Designing a minibinder for an ArsR/SmtB family transcription factor

A helical surface that mixes oily and charged side chains poses a double problem: a binder has to shield the oily groups from water without stranding the charges beside them. Such is the site here, on an ArsR/SmtB family transcription factor from Actinomycetes, and its partner is a helical minibinder of 66 residues. All structures and binding effects below come from computation, and none has been measured at the bench.

Target sequence: MVKYMDGLDAVATALAHPGRRQAVTLLGSGPASSSRLAGVLGIGLPAMHKHLAVLTTAGLIESTKAGRVVTHRLLVEPLRRYAGWLAERSAFWNTQLDALADAFAAPAGEPSRAPGDPDGDA

Starting binder: SISIKDAVDMYFISRYVRRAARRVPDENLERFEEAVWRLALKNGVPPGFKPRLREIFREIRRERAA

The predicted pose of the binder on its target:
Amino acid sequence: MVKYMDGLDAVATALAHPGRRQAVTLLGSGPASSSRLAGVLGIGLPAMHKHLAVLTTAGLIESTKAGRVVTHRLLVEPLRRYAGWLAERSAFWNTQLDALADAFAAPAGEPSRAPGDPDGDA
Amino acid sequence: SISIKDAVDMYFISRYVRRAARRVPDENLERFEEAVWRLALKNGVPPGFKPRLREIFREIRRERAA
């Protein structure tokens, strides 16, 4: 199985709108219908359905029909993966830039090693 | 085109390089900037980020001169 659009872009798009973030928060407390989500968010059903479509595309919700009732629930794994990825990128650059700065902390003309030869160069 | 990874990496470099630079003496700032750029390129940061990185270091130098 091959996916061309990674889930990171889809999650970023889904979370770019405050209404969708509010919907995700509500669904974190349990499944909800389109009507309940729209009511709590104070928006019309057509706007709610557009938000749900974007959330579905991002893999952040699934919808289950039991009889005539459609219930939406949060799928947390893509969100956890996105959050973990962000944390990793933050830690990577924080650590790498600190380590690089340490190599240049010595006064001019007295470096601990030759300039331009940073650690971790592949 | 710029992916979400590229945007996130450029954001974190921009955010953390100012703090990291505080330990770098003025006379080493130009060499540090070049090393930061080489590290960014090694990690797949788009070449179009270089002008933004240059601007950040211009700001750092201005703040130190004030």

Each step makes a few swaps in the template, meaning the best design so far, which at first is the starting binder. Swaps always refer to the binder, and target residues are identified as such.

We begin with P25V+R38V. Predicted outcome: essentially no change in affinity. In the loop after the binder's first helix, Pro25 rests on target Ala105. Valine instead touches target Ala106 and Pro107 and makes a backbone hydrogen bond to target Phe104. Binder position 38, in the second helix, has no lasting contact either way. Neither swap is kept.

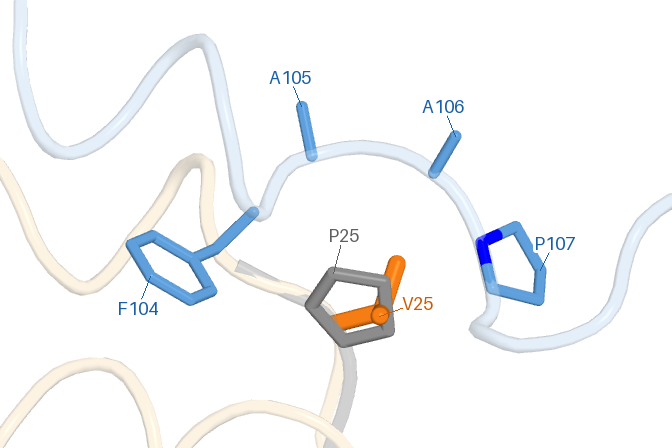
P25V beside target Phe104 to Pro107, with the old side chain gray, the new one orange and target residues blue. Only one of the repeated predictions is pictured each time, with dashes for its possible hydrogen bonds; the description keeps to bonds found in a majority of the models.

When D9N+I13N+A20L is introduced into the template, predicted binding is greatly weakened. In the binder's first helix, Asp9 forms a salt bridge with target Arg89 and a hydrogen bond with target Trp93, while binder Ile13 and Ala20 lie against target Trp93 and Leu97, respectively. The variant cannot be placed reliably, so its contacts are unknown. Lost charge, lost oily surface and crowding are all plausible causes. The template stands.

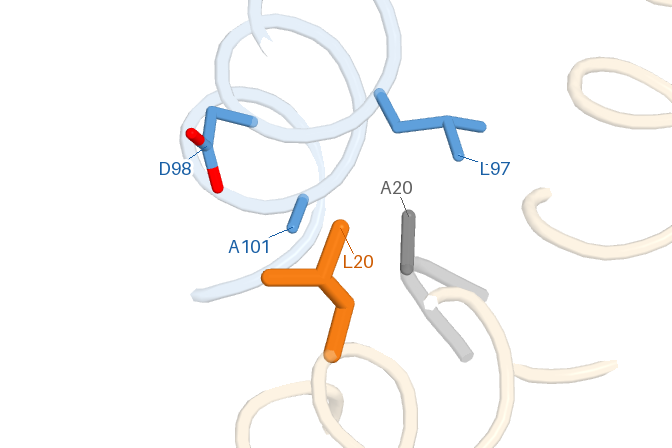
A20L near target Leu97, Asp98 and Ala101.

The I4K+F32V variant shows roughly unchanged binding in the prediction. Early in the first helix, binder Ile4 meets target Leu8, Asp9, Ala12 and Trp85, of which lysine retains only Ala12. In the second helix, shrinking binder Phe32 to valine gives up target Ala101 but holds Leu100 and Phe104. The contacts do not explain why these losses cost so little, and the swaps are set aside.

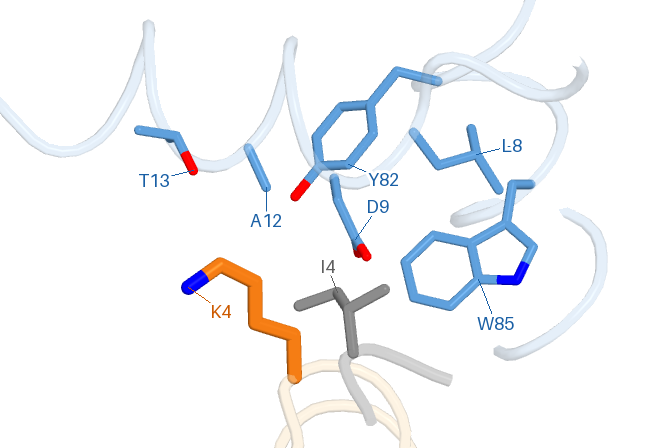
I4K among target Leu8, Asp9, Ala12 and Trp85.

P25M+F32I seems to leave predicted affinity intact. Methionine in the binder's loop loses proline's contact with target Ala105 and finds no steady replacement. Binder Ile32, like valine before it, reaches target Leu100 and Phe104 but misses Ala101, suggesting that an aromatic ring is optional here. The template stays.

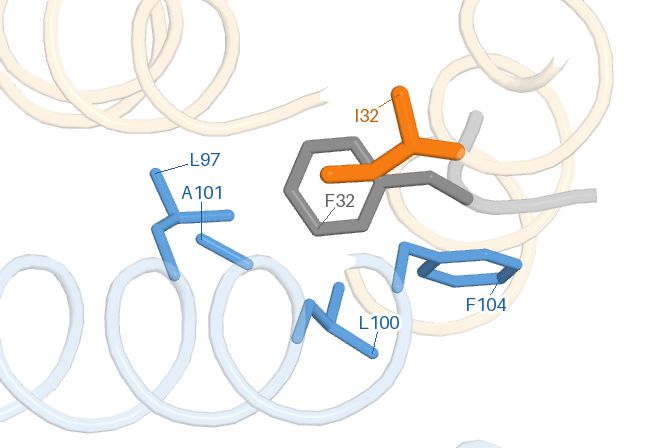
F32I facing target Leu97, Leu100, Ala101 and Phe104.

For V24F+E27L+F32I, the computed binding outlook is likely neutral. The binder shifts, and its loop residue 24 trades target Phe104 for Ala105. Binder Glu27, early in the second helix, hydrogen-bonds to the backbone of target Ala108, whereas leucine settles on target Phe104 and Ala105. Binder Ile32 keeps the partners of phenylalanine. Gains and losses may cancel, and nothing is carried forward.

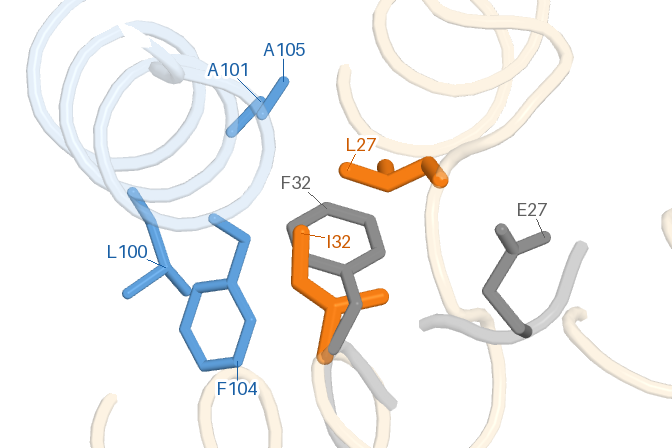
F32I and E27L near target Leu100, Ala101, Phe104 and Ala105, with the old binder laid onto the new pose.

Next is V36I+K42L+N43L. Predicted outcome: about the same affinity. Along the binder's second helix, Ile36 keeps valine's contact with target Leu97 but loses Leu100, and position 42 remains unengaged. Binder Leu43 lies against target Phe92 and Trp93 just as asparagine does, so extra oiliness brings no evident reward in this combination. The template is unchanged.

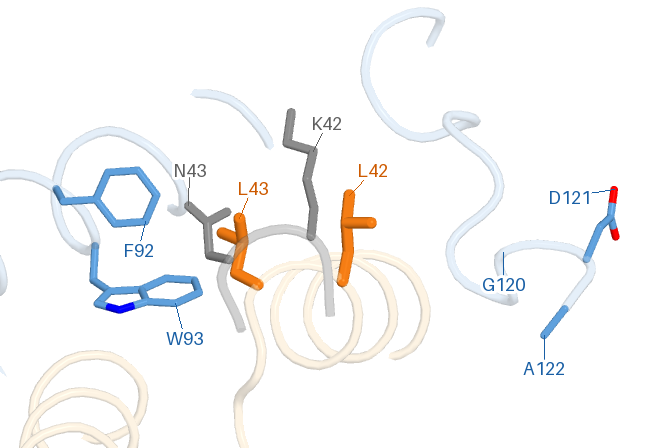
N43L and K42L with target Phe92, Trp93 and Gly120 to Ala122.

When E27Y+F32I enters the template, modelled binding is left essentially unchanged. Binder Tyr27 gives up glutamate's hydrogen bond to target Ala108 and has no stable partner, while binder Ile32 again covers target Leu100 and Phe104. A bond to a loop that is probably flexible may be worth little. The swaps are dropped.

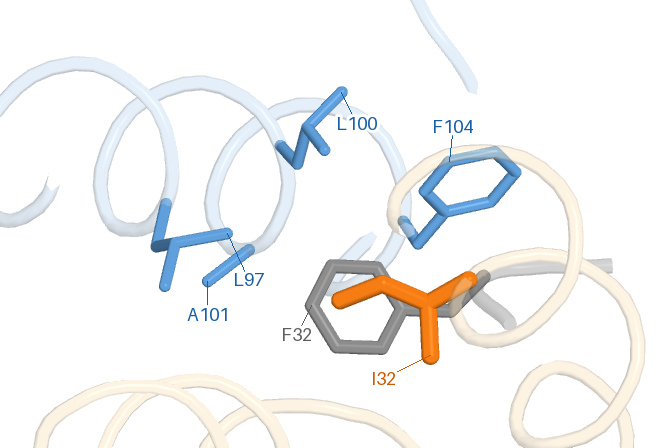
F32I beside target Leu97, Leu100, Ala101 and Phe104.

The N28H+R31N+N43D variant shows similar predicted binding. In the second helix, binder Asn28 hydrogen-bonds to the backbone of target Phe104 and Ala106. Histidine simply leans on that phenylalanine, as binder residue 31 does before and after its swap. Binder Asp43 adds a salt bridge to target Arg89, whose benefit may be offset by the cost of stripping water from the charges. The template holds.

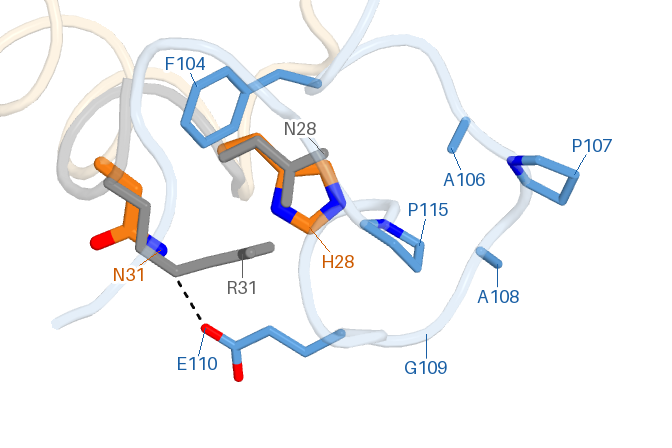
N28H and R31N near target Phe104 and Ala106 to Glu110.

Y16L+V17L+F32I appears to leave computed affinity where it is. In the first helix, binder Leu16 loses tyrosine's hydrogen bond and packing with target Ser90 but stays on Trp93 and Asn94. Binder residue 17 only grazes target Leu97 in either form, and binder Ile32 preserves the contacts of phenylalanine. The tyrosine hydroxyl looks dispensable, though this variant is not adopted.

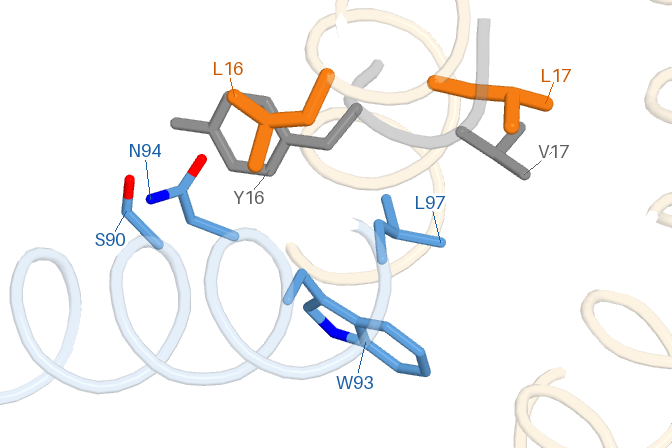
Y16L and V17L beside target Ser90, Trp93, Asn94 and Leu97.

The predicted outlook for F12L+F32Y is likely neutral. Leucine at binder position 12, midway along the first helix, meets target Arg89, Ser90 and Trp93 as phenylalanine does. Binder Tyr32 adds a hydrogen bond to the backbone of target Leu97. Such a bond often just replaces one with water, which could explain the lack of gain. Neither swap is retained.

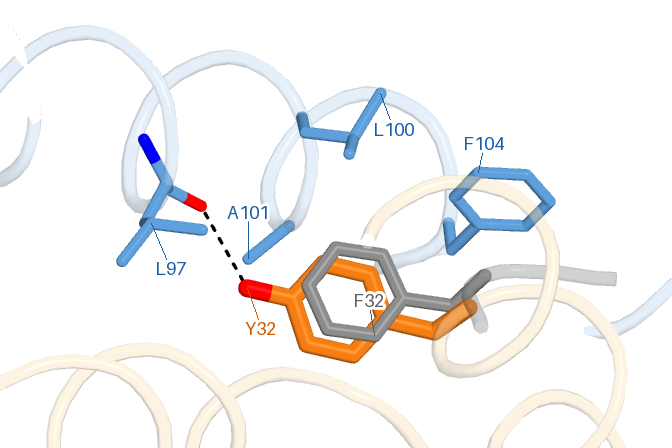
F32Y with target Leu97, Leu100, Ala101 and Phe104.

Now take F12M+A35Y. Predicted outcome: no appreciable change in affinity. Binder Met12 stays on target Ser90 and Trp93 but lets go of Arg89. In the second helix, binder Tyr35 touches target Leu100 and Phe104, which the much smaller alanine already reaches. The template remains the starting design.

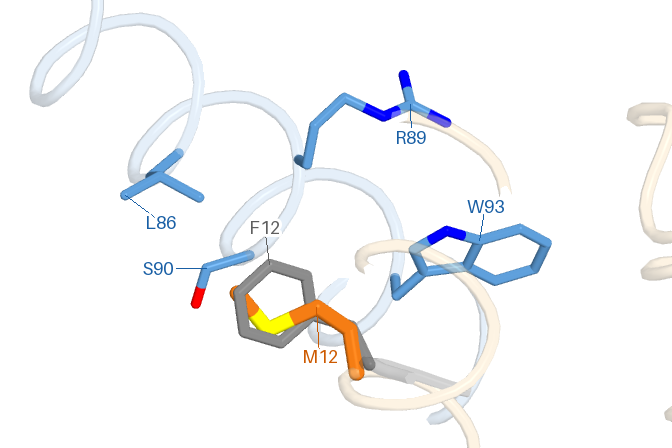
F12M among target Leu86, Arg89, Ser90 and Trp93.

With V8I+A35F in the template, binding is predicted to stay about level. Binder Ile8, in the first helix, has the same target neighbors as valine: Trp85, Leu86 and Arg89. Binder Phe35 extends its reach to target Pro118, near the chain's end. Both positions seem to have room for bulk without needing it, and the swaps are left behind.

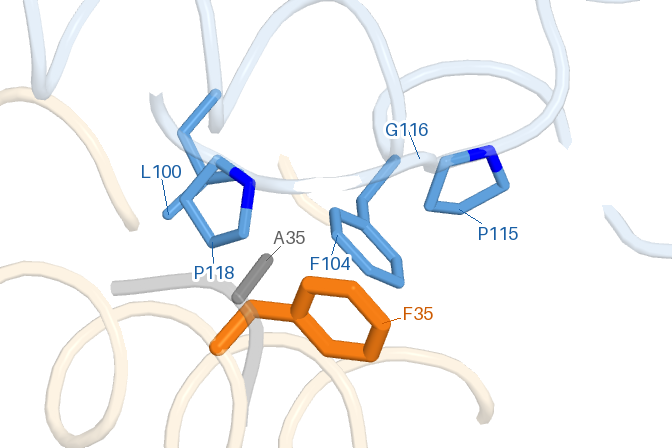
A35F near target Leu100, Phe104, Pro115 and Pro118.

The E27R+L39R variant shows essentially unchanged binding in the model. Binder Arg27 loses the bond to target Ala108 and merely brushes Ala106 and Pro107. In the second helix, binder Leu39 sits against target Trp93 and Gln96. Arginine keeps the tryptophan contact, hydrogen-bonds to the glutamine and reaches target Leu100, its long carbon stem perhaps standing in for leucine. The template stays as it is.

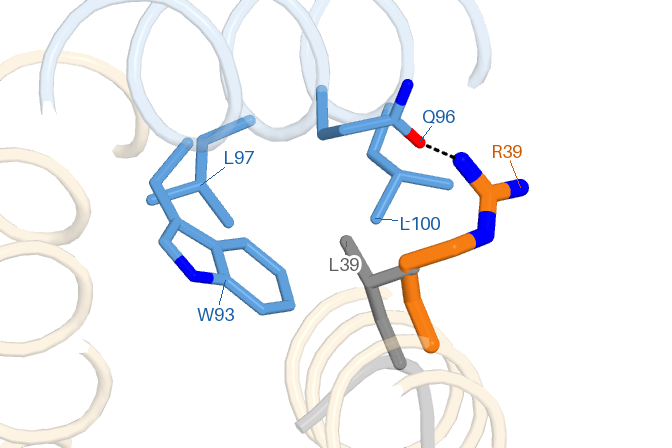
L39R beside target Trp93, Gln96, Leu97 and Leu100.

I4L+Y16L+R19K is predicted to enhance affinity. All three swaps lie in the first helix. Binder Leu4 holds target Leu8, Ala12 and Trp85 but releases target Asp9, and binder Leu16 again gives up target Ser90. Binder Lys19 keeps arginine's hydrogen bond to target Asn94 without its salt bridge to Asp98. Binder Asn28 gains packing against target Phe104, but it does so in many neutral steps too. The contacts therefore do not explain the improvement, and no single swap can take the credit. This variant becomes the template.

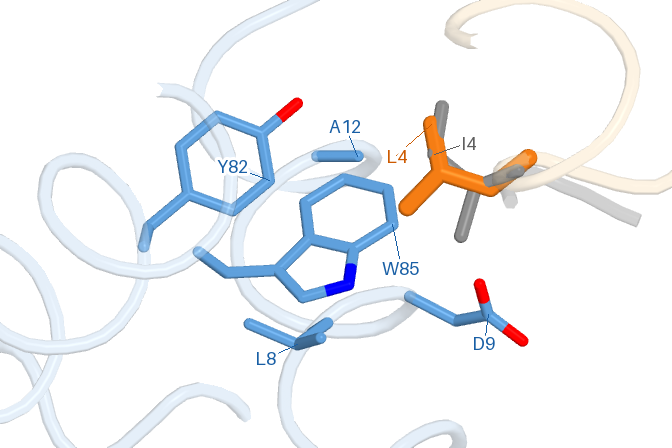
I4L among target Leu8, Asp9, Ala12, Tyr82 and Trp85.

For A7R+R23M, the computed binding outlook is positive. At the end of the first helix, binder Arg23 forms salt bridges with target Asp98 and Asp102. Methionine instead lies against target Ala101 and Asp102, while binder Lys19 picks up a bridge to target Asp98. Binder position 7, earlier in that helix, makes no persistent contact as alanine or arginine. The gain might come from the rearranged charge pairing or from an indirect effect of binder Arg7. Both swaps join the template.

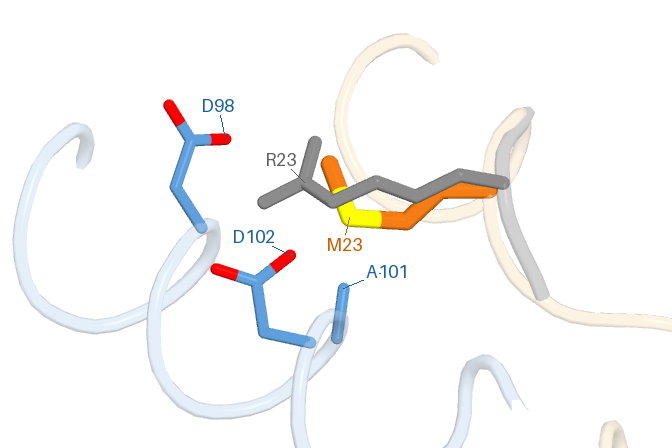
R23M facing target Asp98, Ala101 and Asp102.

The next step is L16Y+V17T+M23K. Predicted outcome: little or no change in affinity. Binder Tyr16 regains the hydrogen bond to target Ser90 and touches Leu97, which binder Thr17 only skims. Binder Lys23 bridges to target Asp98 and Asp102, but binder Lys19 loses its own bridge, as though the lysines compete. The template is kept.

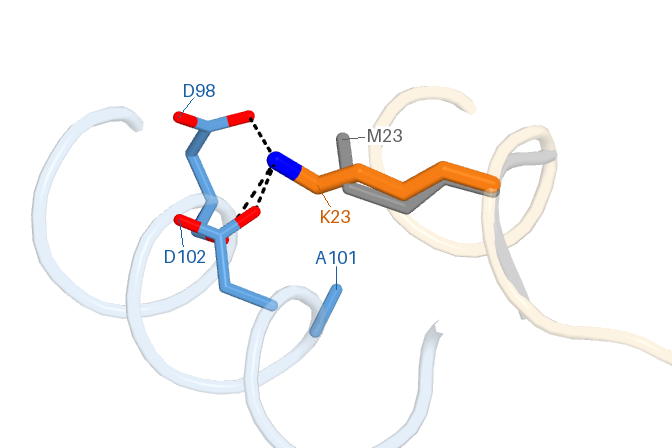
M23K beside target Asp98, Ala101 and Asp102.

When only L16Y+V17T is introduced, predicted binding is again essentially unchanged. Binder Tyr16 adds target Ser90 and Leu97 to leucine's contacts, and binder Thr17 remains as peripheral as valine. This fits the earlier hint that position 16 accepts either leucine or tyrosine. Neither swap goes forward.

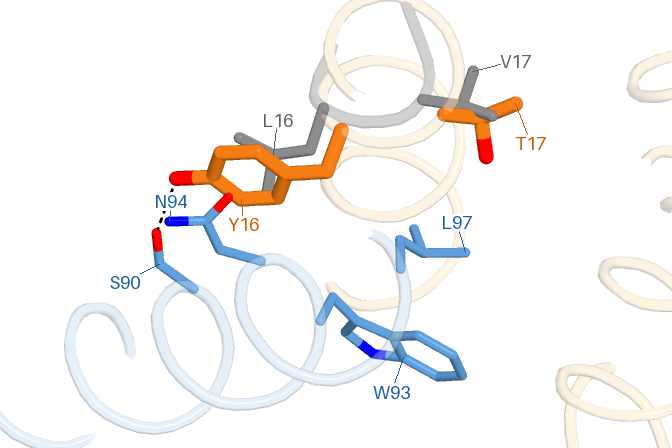
L16Y and V17T near target Ser90, Trp93, Asn94 and Leu97.

The D9H+V36Y variant shows far poorer predicted binding. Binder His9 touches target Trp85 and Arg89 but loses aspartate's salt bridge to that arginine and its hydrogen bond to target Trp93. Binder Tyr36 trades target Leu100 for Trp93, and binder Leu4 comes away from target Leu8 and Trp85. Both steps that replace binder Asp9 fare very badly, which suggests an anchoring role, although crowding by tyrosine could contribute here. The swaps are discarded.

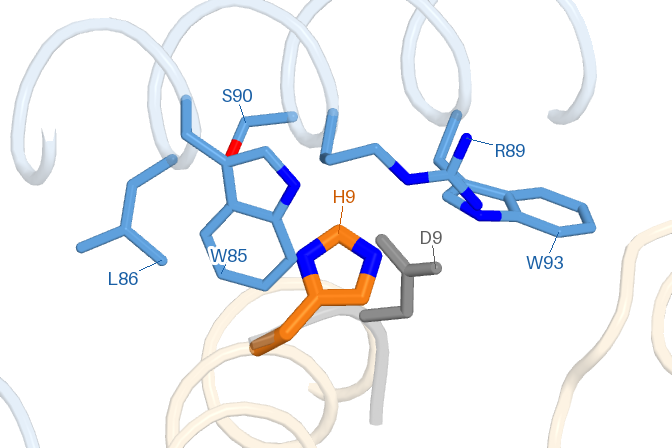
D9H with target Trp85, Arg89 and Trp93, with the old binder laid onto the new pose.

M23K+E55A seems to leave modelled affinity intact. Binder Lys23 keeps methionine's packing and adds salt bridges to target Asp98 and Asp102, while binder Lys19 again loses its bridge, so the exchange may be roughly even. Binder position 55, in the third helix, has no steady contact in either form. The template stands.

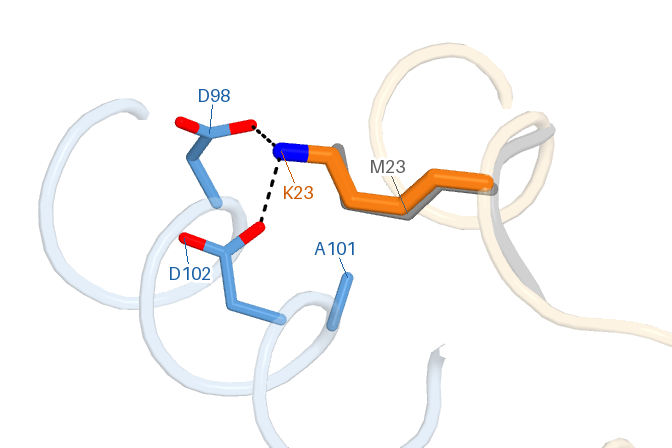
M23K near target Asp98, Ala101 and Asp102.

The best design overall carries I4L+A7R+Y16L+R19K+R23M and is predicted to bind far better than the starting binder, with a confidently modelled interface.

Final binder: SISLKDRVDMYFISRLVRKAARMVPDENLERFEEAVWRLALKNGVPPGFKPRLREIFREIRRERAA

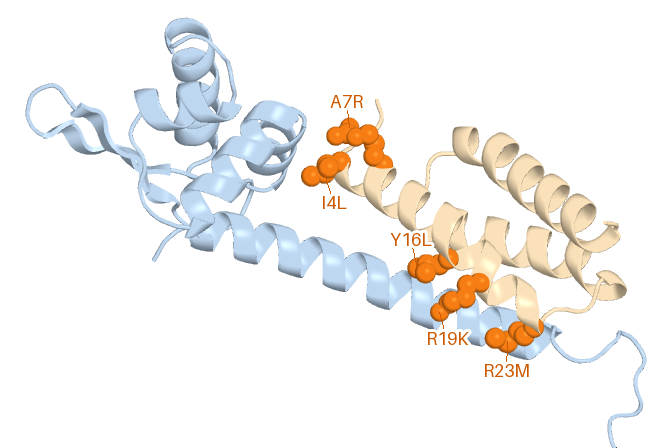
The whole final complex, with the target pale blue, the binder pale orange and side chains that differ from the start as orange spheres.

The predictions favor a binder that lays an oily face along the target's helical surface, with a few well-placed charges. On the first helix, binder Leu4 and Val8 cover the region around target Trp85, binder Phe12, Ile13 and Leu16 surround target Trp93, and the small binder Ala20 meets target Leu97. Within this face, binder Asp9 pairs with target Arg89 and Trp93. Near target Asp98 and Asp102, the favored arrangement is binder Lys19 with Met23, and lysine at 23 adds no predicted benefit.

On the second helix, binder positions 32, 35 and 36 supply hydrophobic cover for target Leu97, Leu100 and Phe104, and binder positions 39 and 43 flank target Trp93. This side appears more forgiving: position 32 accepts branched or aromatic side chains, and 35 accepts small or large ones. Extra contacts with the target's tail bring no evident gain.

The changes to avoid are removing binder Asp9, making position 13 polar, enlarging 20 and placing a ring at 36, with the caution that these are tested only in combinations. Above all, the predictions favor preserving the fit around target Arg89 and Trp93 over collecting more hydrogen bonds and salt bridges.